The binder covers a helical face of the target, rich in charged side chains, and the adjoining edge of a β-sheet lined with hydrophobic ones. The target is an autophagy-related protein from the plant group Pentapetalae. The binder is a 67-residue minibinder that meets it with two helices, a loop and a short strand.

Target sequence: MAKSSFKLEHPLEKRQGEVARIRSKYPDRIPVIIEKSEKSMVPDIDKNKYLVAADSSVGQFVFVIRKRIKLSAEEAIFVFVNNTLPPTAALMSAIYEENKDEDGFLYMTYSGENTFGSLIQP

Starting binder: SDEEVDREIAIAAARRIPRLLRRLAEALRRGEDDIEEAERTLRSILIAAGMIEGVLKNDSKNYIILN

Backbone model:
């Protein structure tokens, strides 16, 4: 897993405290940290922290990410969890339960290329 | 309101801390026999303090809430 800037800047206890508070206030939302892959040339996203409805799909979330990065229709974006491209139809709640960090956040990475898929990269 | 909910969360966290401090003192008194309990209790205190700090800093405003 690529190192998260948020994890490097904030100790575990503070991250756990933030999740505990956010989950108390929004118990039905999934707390997500989205960060750009280190070597991707796509634009930086303006906001890194999201609360996502549990019944949202991965595809719905990716659509939001595309809009916030302001990509044209011809430009690709890939959103990864644990170096894996999750299925577009998967529920964010299922992704969360399978992949949440010990601090309680779900960490996702976006990139303009599928750097973890060998079939796309020469 | 959001401010009232935030205040209630912070007060609840603050009310847990005295019991956690008592548990920590008891575990520390037992020394090496209860190091894991002391560490777990200290983490619980730090998490509660972080919740209070988050309310005081209004950190929930940094989230995009999706429907």
């Amino acid at each position: 897993m690529a190192k998260s800037s948020f994890k490097l800047e904030h100790p575990l206890e503070k991250r756990q405290g933030e999740v505990a508070r956010i989950r108390s206030k929004y118990p039905d939302r999934i707390p997500v940290i989205i960060e750009k892959s280190e070597k991707s040339m796509v634009p930086d996203i303006d906001k890194n922290k999201y609360l996502v409805a549990a019944d949202s799909s991965v595809g719905q979330f990716v659509f939001v990410i595309r809009k916030r990065i302001k990509l044209s229709a011809e430009e690709a974006i890939f959103v990864f969890v644990n170096n894996t491209l999750p299925p577009t139809a998967a529920l964010m709640s299922a992704i969360y339960e399978e992949n949440k960090d010990e601090d309680g956040f779900l960490y996702m990475t976006y990139s303009g290329e599928n750097t973890f898929g060998s079939l796309i990269q020469p | 309101s959001d401010e009232e909910v935030d205040r209630e969360i912070a007060i609840a966290a603050a009310r847990r801390i005295p019991r956690l401090l008592r548990r920590l003192a008891e575990a520390l008194r037992r020394g090496e026999d209860d190091i894991e309990e002391a560490e777990r209790t200290l983490r619980s205190i730090l998490i509660a303090a972080g919740m209070i700090e988050g309310v005081l800093k209004n950190d929930s405003k940094n989230y995009i809430i999706l429907n």

All structures and outcomes here are computed predictions; none comes from a binding experiment. Every swap is made in the binder, and each mutant is built from and compared with the running best.

What happens when Tyr63 is swapped to Trp?

Prediction: The swap is computed to be neutral and is not kept. Either loop residue hydrogen-bonds to target Glu18 and nestles among Ile22, Lys49, Tyr50, Leu51 and Phe105. The larger ring also reaches target Pro31, without evident benefit.

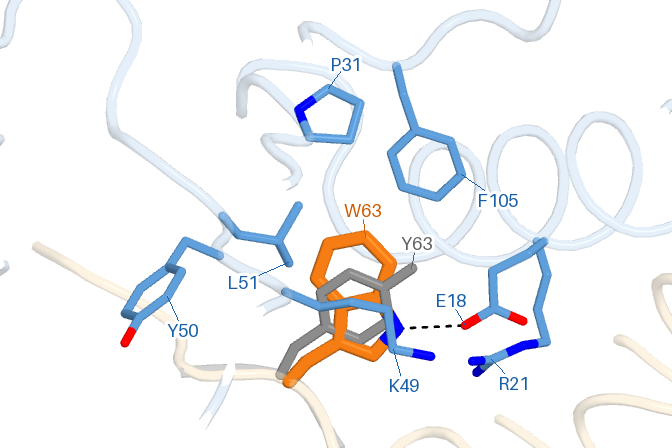
Tyr63 to Trp, with the old side chain gray, the new one orange, and target residues, including Glu18, Pro31 and Phe105, blue. Throughout, dashed lines are the polar contacts of just the one model drawn; the description keeps to bonds found in a majority of the models.

How does Met51 to Tyr with Asn62 to Leu fare?

Prediction: It greatly underperforms in silico. Met51, in the second helix, lay against target Gly17, Ala20 and Arg21, while loop residue Asn62 only grazed target Lys49. The mutant cannot be placed reliably, and neither swap can be singled out.

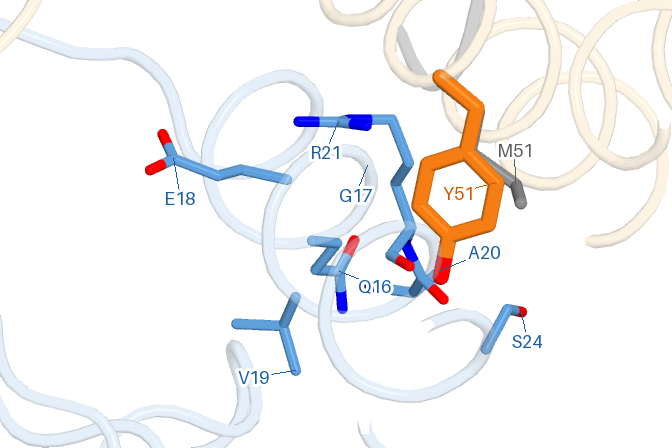
Met51 to Tyr, overlaid on the earlier pose beside target Gly17, Ala20 and Arg21.

What does Leu46 to Tyr do?

Prediction: Expected affinity is about the same, so leucine stays. Both side chains rest on target Glu13 from the second helix, and the ring finds no new partner.

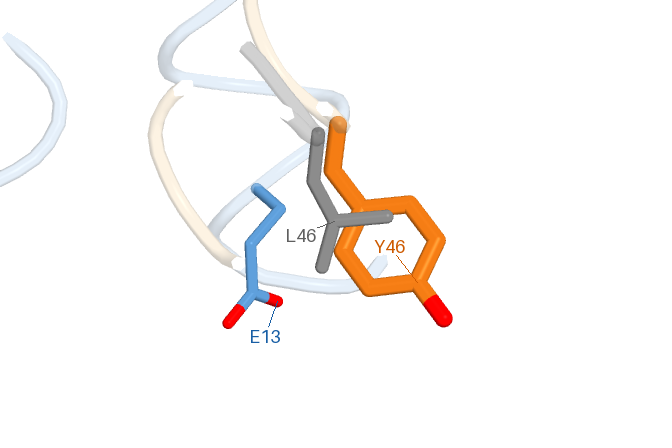
Leu46 to Tyr beside target Glu13.

What about Leu46 to Val with Leu66 to Arg?

Prediction: The pair is computed to be highly unfavorable, leaving the binding geometry uncertain. Leu46 touched target Glu13, and Leu66, on the strand, sat among target Tyr50, Val52, Phe61 and Val64. Burying a charge there is plausibly costly, though the swaps are not separated.

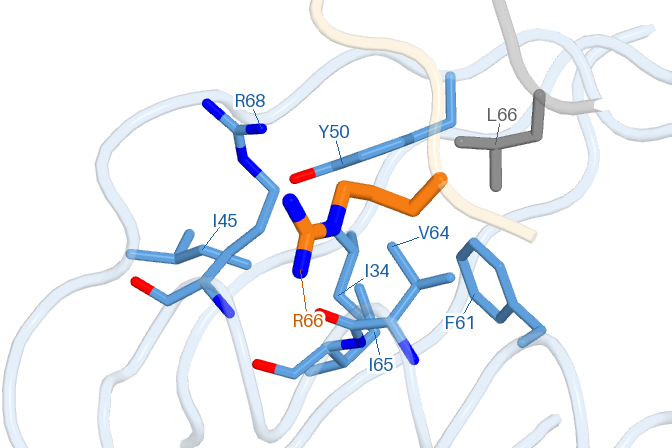
Leu66 to Arg, overlaid on the earlier pose near target Tyr50, Phe61 and Val64.

How does Met51 to Trp compare?

Prediction: It is expected to reduce affinity, and no dependable complex emerges. Flexible methionine may fit the target helix at Gly17, Ala20 and Arg21 better than a bulky ring, which would also fit the earlier tyrosine result.

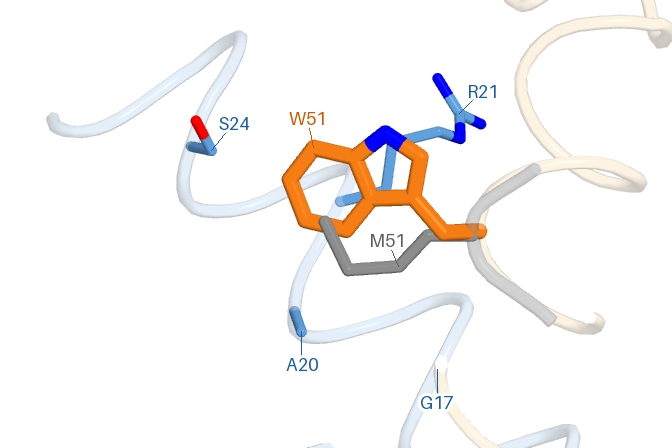
Met51 to Trp near target Gly17, Ala20 and Arg21.

What follows from Tyr63 to Phe with Ile65 to Val?

Prediction: This mutant underperforms in silico, and its placement is unresolved. Phenylalanine lacks the hydroxyl that bonded to target Glu18, and valine shortens a strand side chain that met target Tyr26 and Leu51. Either loss could matter.

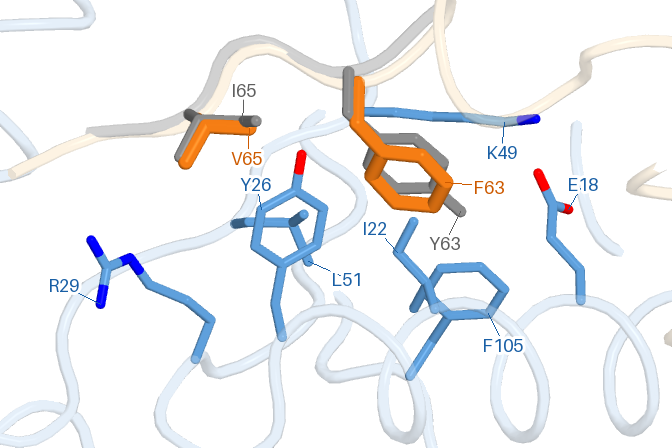
Tyr63 to Phe and Ile65 to Val near target Glu18, Tyr26 and Leu51.

What is the effect of Gly50 to Ser?

Prediction: The swap is computed to be favorable and enters the running best. Glycine had no stable contact, whereas serine touches target Lys14 and hydrogen-bonds to its backbone, which may anchor the second helix. Binder Val5 and Ile47 also gain contacts with target Lys25 and Glu13, respectively.

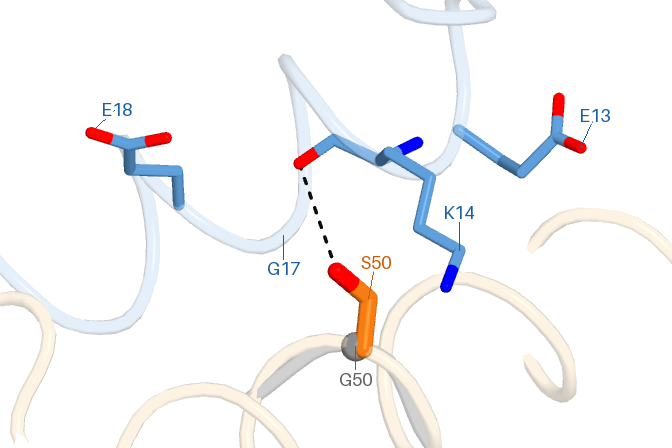
Gly50 to Ser near target Glu13, Lys14 and Gly17.

How does Tyr63 to Asp fare?

Prediction: It is expected to reduce affinity sharply, with no trustworthy bound arrangement. Aspartate probably cannot fill the ring's place among target Ile22, Leu51 and Phe105, and it would bring negative charge near Glu18.

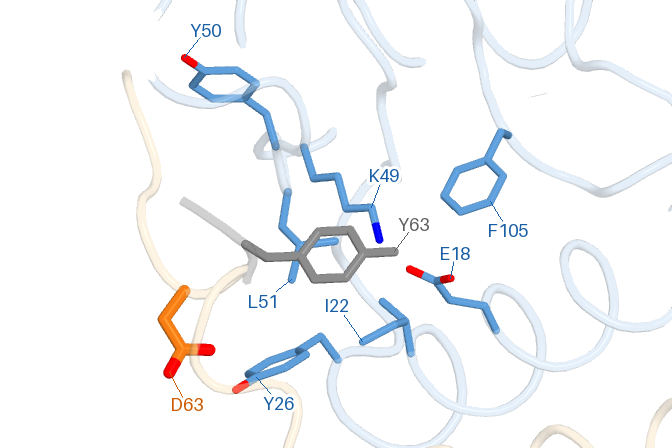
Tyr63 to Asp, overlaid on the earlier pose near target Glu18, Ile22 and Phe105.

What comes of Ser60 to Asp with Asn62 to Glu?

Prediction: The pair outperforms the running best in silico, and both swaps carry forward. Ser60 hydrogen-bonded to target Lys25; Asp60 forms salt bridges with target Arg21 and Lys25 and a hydrogen bond with Tyr26. Binder position 62 remains peripheral. Charge pairing is a likely explanation, although neither swap is tested alone.

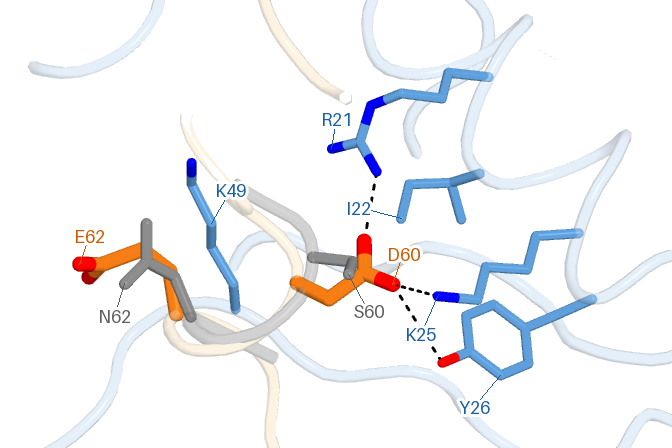
Ser60 to Asp and Asn62 to Glu near target Arg21, Lys25, Tyr26 and Lys49.

And Glu53 to Asp with Asp59 to Glu?

Prediction: These swaps are expected to enhance affinity, and both are kept. Helix position 53 gives up its salt bridge to target Lys14. Loop position 59, previously just brushing target Arg21, now bridges both Lys14 and Arg21, so its longer reach may outweigh the like charge of nearby target Glu18. Binder Asp2 also pairs with target Lys25, and binder Lys61 gains a backbone hydrogen bond to target Lys47.

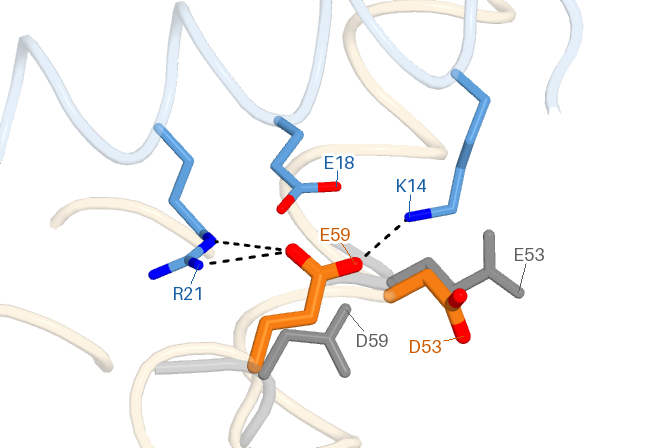
Glu53 to Asp and Asp59 to Glu near target Lys14, Glu18 and Arg21.

What happens with Gly54 to Glu and Lys61 to Tyr?

Prediction: The combination is computed to be strongly unfavorable. Gly54, in the second helix, scarcely met target Arg21; glutamate presses against both Arg21 and the like-charged Glu18. Tyr61 loses the backbone bond to target Lys47. Repulsion and that loss may outweigh contacts gained elsewhere.

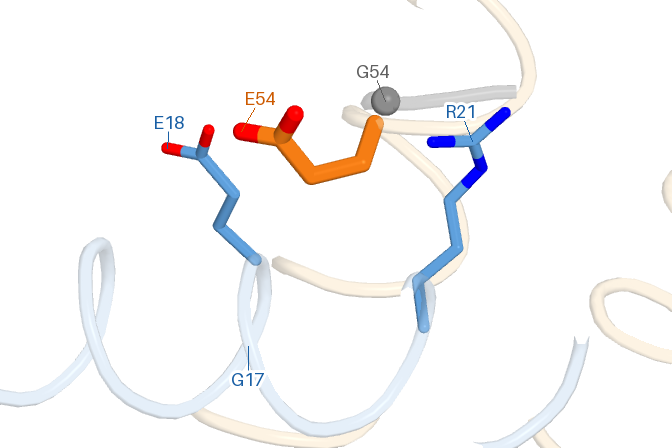
Gly54 to Glu near target Gly17, Glu18 and Arg21.

What does Asn67 to Lys do?

Prediction: It performs about equally in silico and is not adopted. This terminal residue only skims the target, at Ala53 and Ser56 before and at Arg29 and Ala53 afterward.

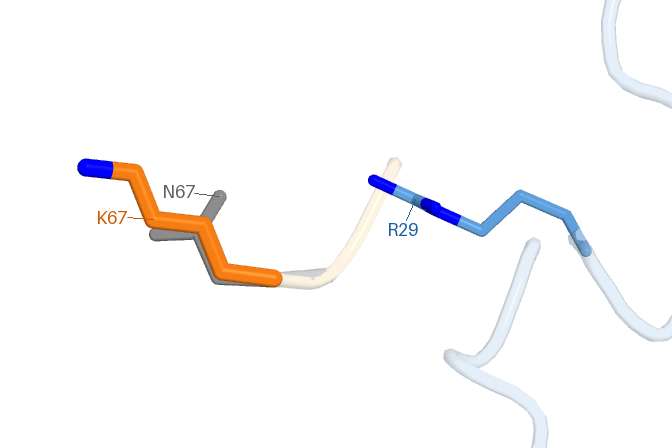
Asn67 to Lys beside target Arg29.

How does Arg43 to Tyr with Lys61 to Asp compare?

Prediction: It is expected to reduce affinity substantially. In the second helix, Tyr43 keeps arginine's contact with target Glu13 and adds hydrogen bonds to that residue's backbone and to Gln16. However, Asp61 loses the backbone bond to target Lys47, while binder Asp2 and Asp60 lose their respective bonds to target Lys25 and Tyr26. These losses may dominate.

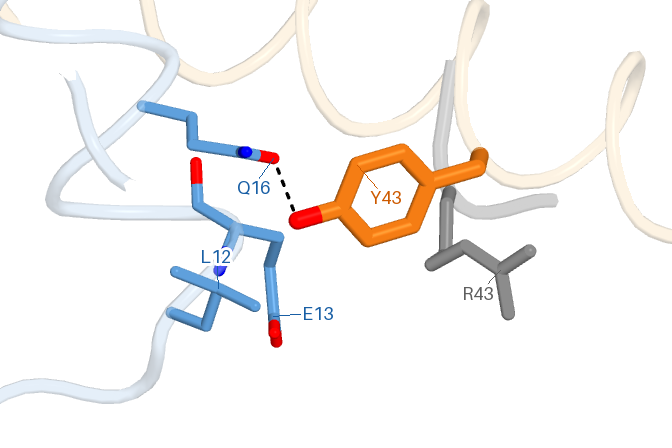
Arg43 to Tyr near target Leu12, Glu13 and Gln16.

What about Ile47 to Val with Ile65 to Asn?

Prediction: In silico, this mutant underperforms by a wide margin. Val47 preserves the helix's contacts with target Glu13 and Gln16, while Asn65 keeps target Leu51 but loses Tyr26. A polar side chain may suit that hydrophobic patch poorly, though loop bonds to target Tyr26 and Lys47 also disappear.

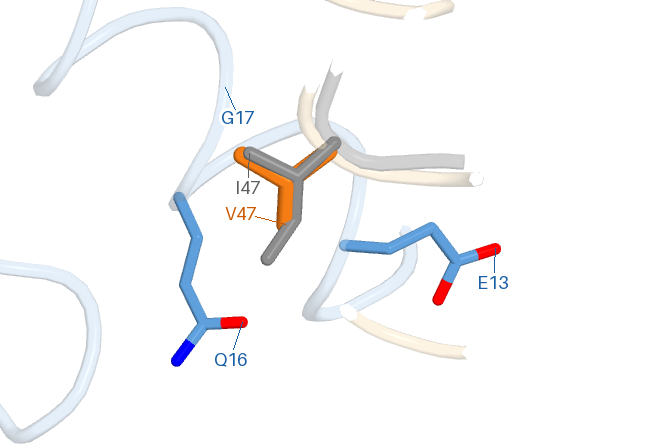
Ile47 to Val near target Glu13 and Gln16.

How does Tyr63 to Trp fare in the current running best?

Prediction: The once-neutral swap is now computed to be highly unfavorable. Tryptophan retains tyrosine's contacts and adds packing against target Glu18 and Pro31. Meanwhile, binder Glu59 loses its packing on target Glu18 and its bridge to Arg21, and binder Asp60 loses its bond to target Tyr26. The remodelled loop seems less able to accommodate the larger ring.

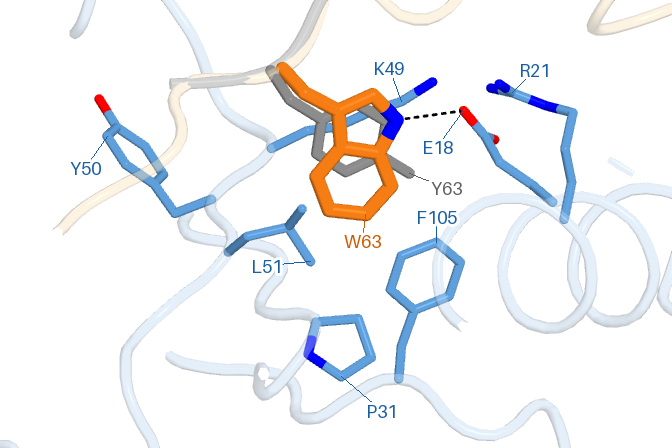
Tyr63 to Trp near target Glu18, Arg21 and Pro31.

What follows from Val55 to Lys with Leu66 to Val?

Prediction: The pair is expected to reduce affinity greatly, and no clear binding mode is found. Val55, in the second helix, leaned on target Arg21, which could repel lysine. Val66 may underfill leucine's pocket around target Phe61 and Val64.

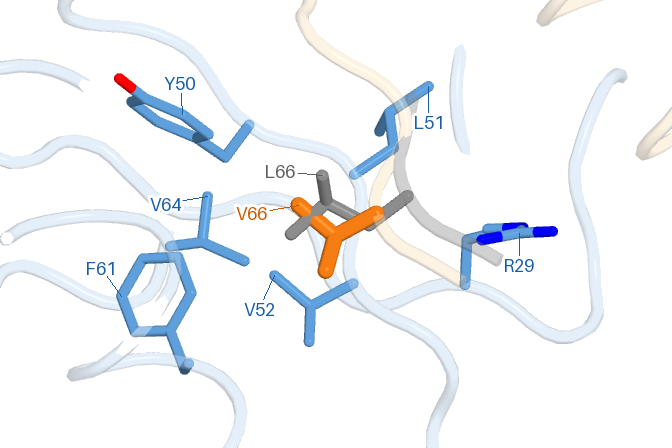
Leu66 to Val near target Tyr50, Val52, Phe61 and Val64.

What comes of Ile65 to Asn with Asn67 to Phe?

Prediction: The result is computed to be very unfavorable. Asn65 again loses target Tyr26, though it hydrogen-bonds to Arg29. Phe67 turns a glancing contact into packing against target Val52, Ser56, Gln60 and Val64, while binder Ser50 lets go of target Lys14. The new terminal contacts apparently cannot offset the losses.

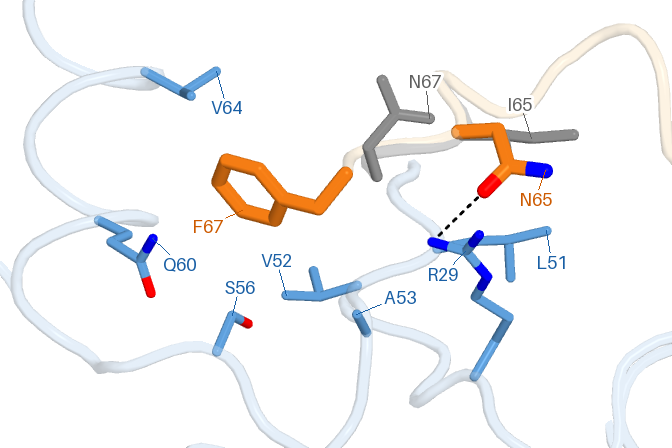
Ile65 to Asn and Asn67 to Phe near target Arg29, Leu51 and Val52.

What is the effect of Tyr63 to Leu with Leu66 to Ile?

Prediction: The mutant severely underperforms in silico. Ile66 keeps leucine's partners, whereas Leu63 loses the hydrogen bond to target Glu18 and contact with Tyr50 and Phe105. That suggests the missing tyrosine matters, although isoleucine's different branching could contribute.

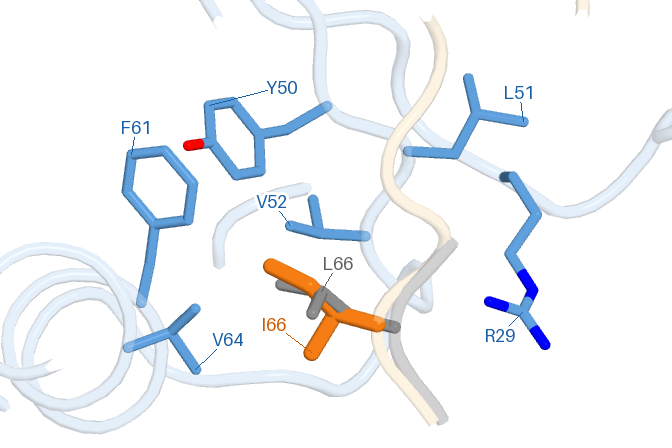
Leu66 to Ile near target Tyr50, Val52, Phe61 and Val64.

The overall best design carries Gly50 to Ser, Glu53 to Asp, Asp59 to Glu, Ser60 to Asp and Asn62 to Glu. It far outperforms the start in silico, and its interface is predicted with confidence.

Final binder: SDEEVDREIAIAAARRIPRLLRRLAEALRRGEDDIEEAERTLRSILIAASMIDGVLKNEDKEYIILN

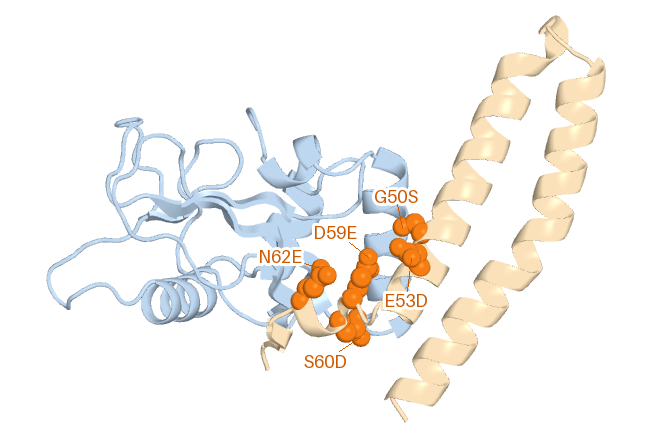
The final complex, with the target pale blue, the binder pale orange and side chains that differ from the start as orange spheres.

The predictions favor a hydrophobic binder strand, with Ile64 and Leu66 pairing with the target's backbone at Lys49 and Leu51. Binder Ile65 covers target Tyr26 and Leu51, and binder Leu66 fills the pocket by target Phe61. Just before the strand they favor Tyr63, whose ring packs while its hydroxyl can bond to target Glu18.

Along the target's helix, they favor acidic binder residues at 59 and 60 facing target Lys14, Arg21 and Lys25. The binder's second helix does best with a small hydrogen-bonding serine at 50 and a flexible methionine at 51.

They disfavor aspartate at binder position 63, tryptophan there once the loop is remodelled, and a bulky ring at 51. Paired swaps also caution, less certainly, against a polar residue at 65, glutamate at 54, lysine at 55, and replacing Lys61 or Leu66.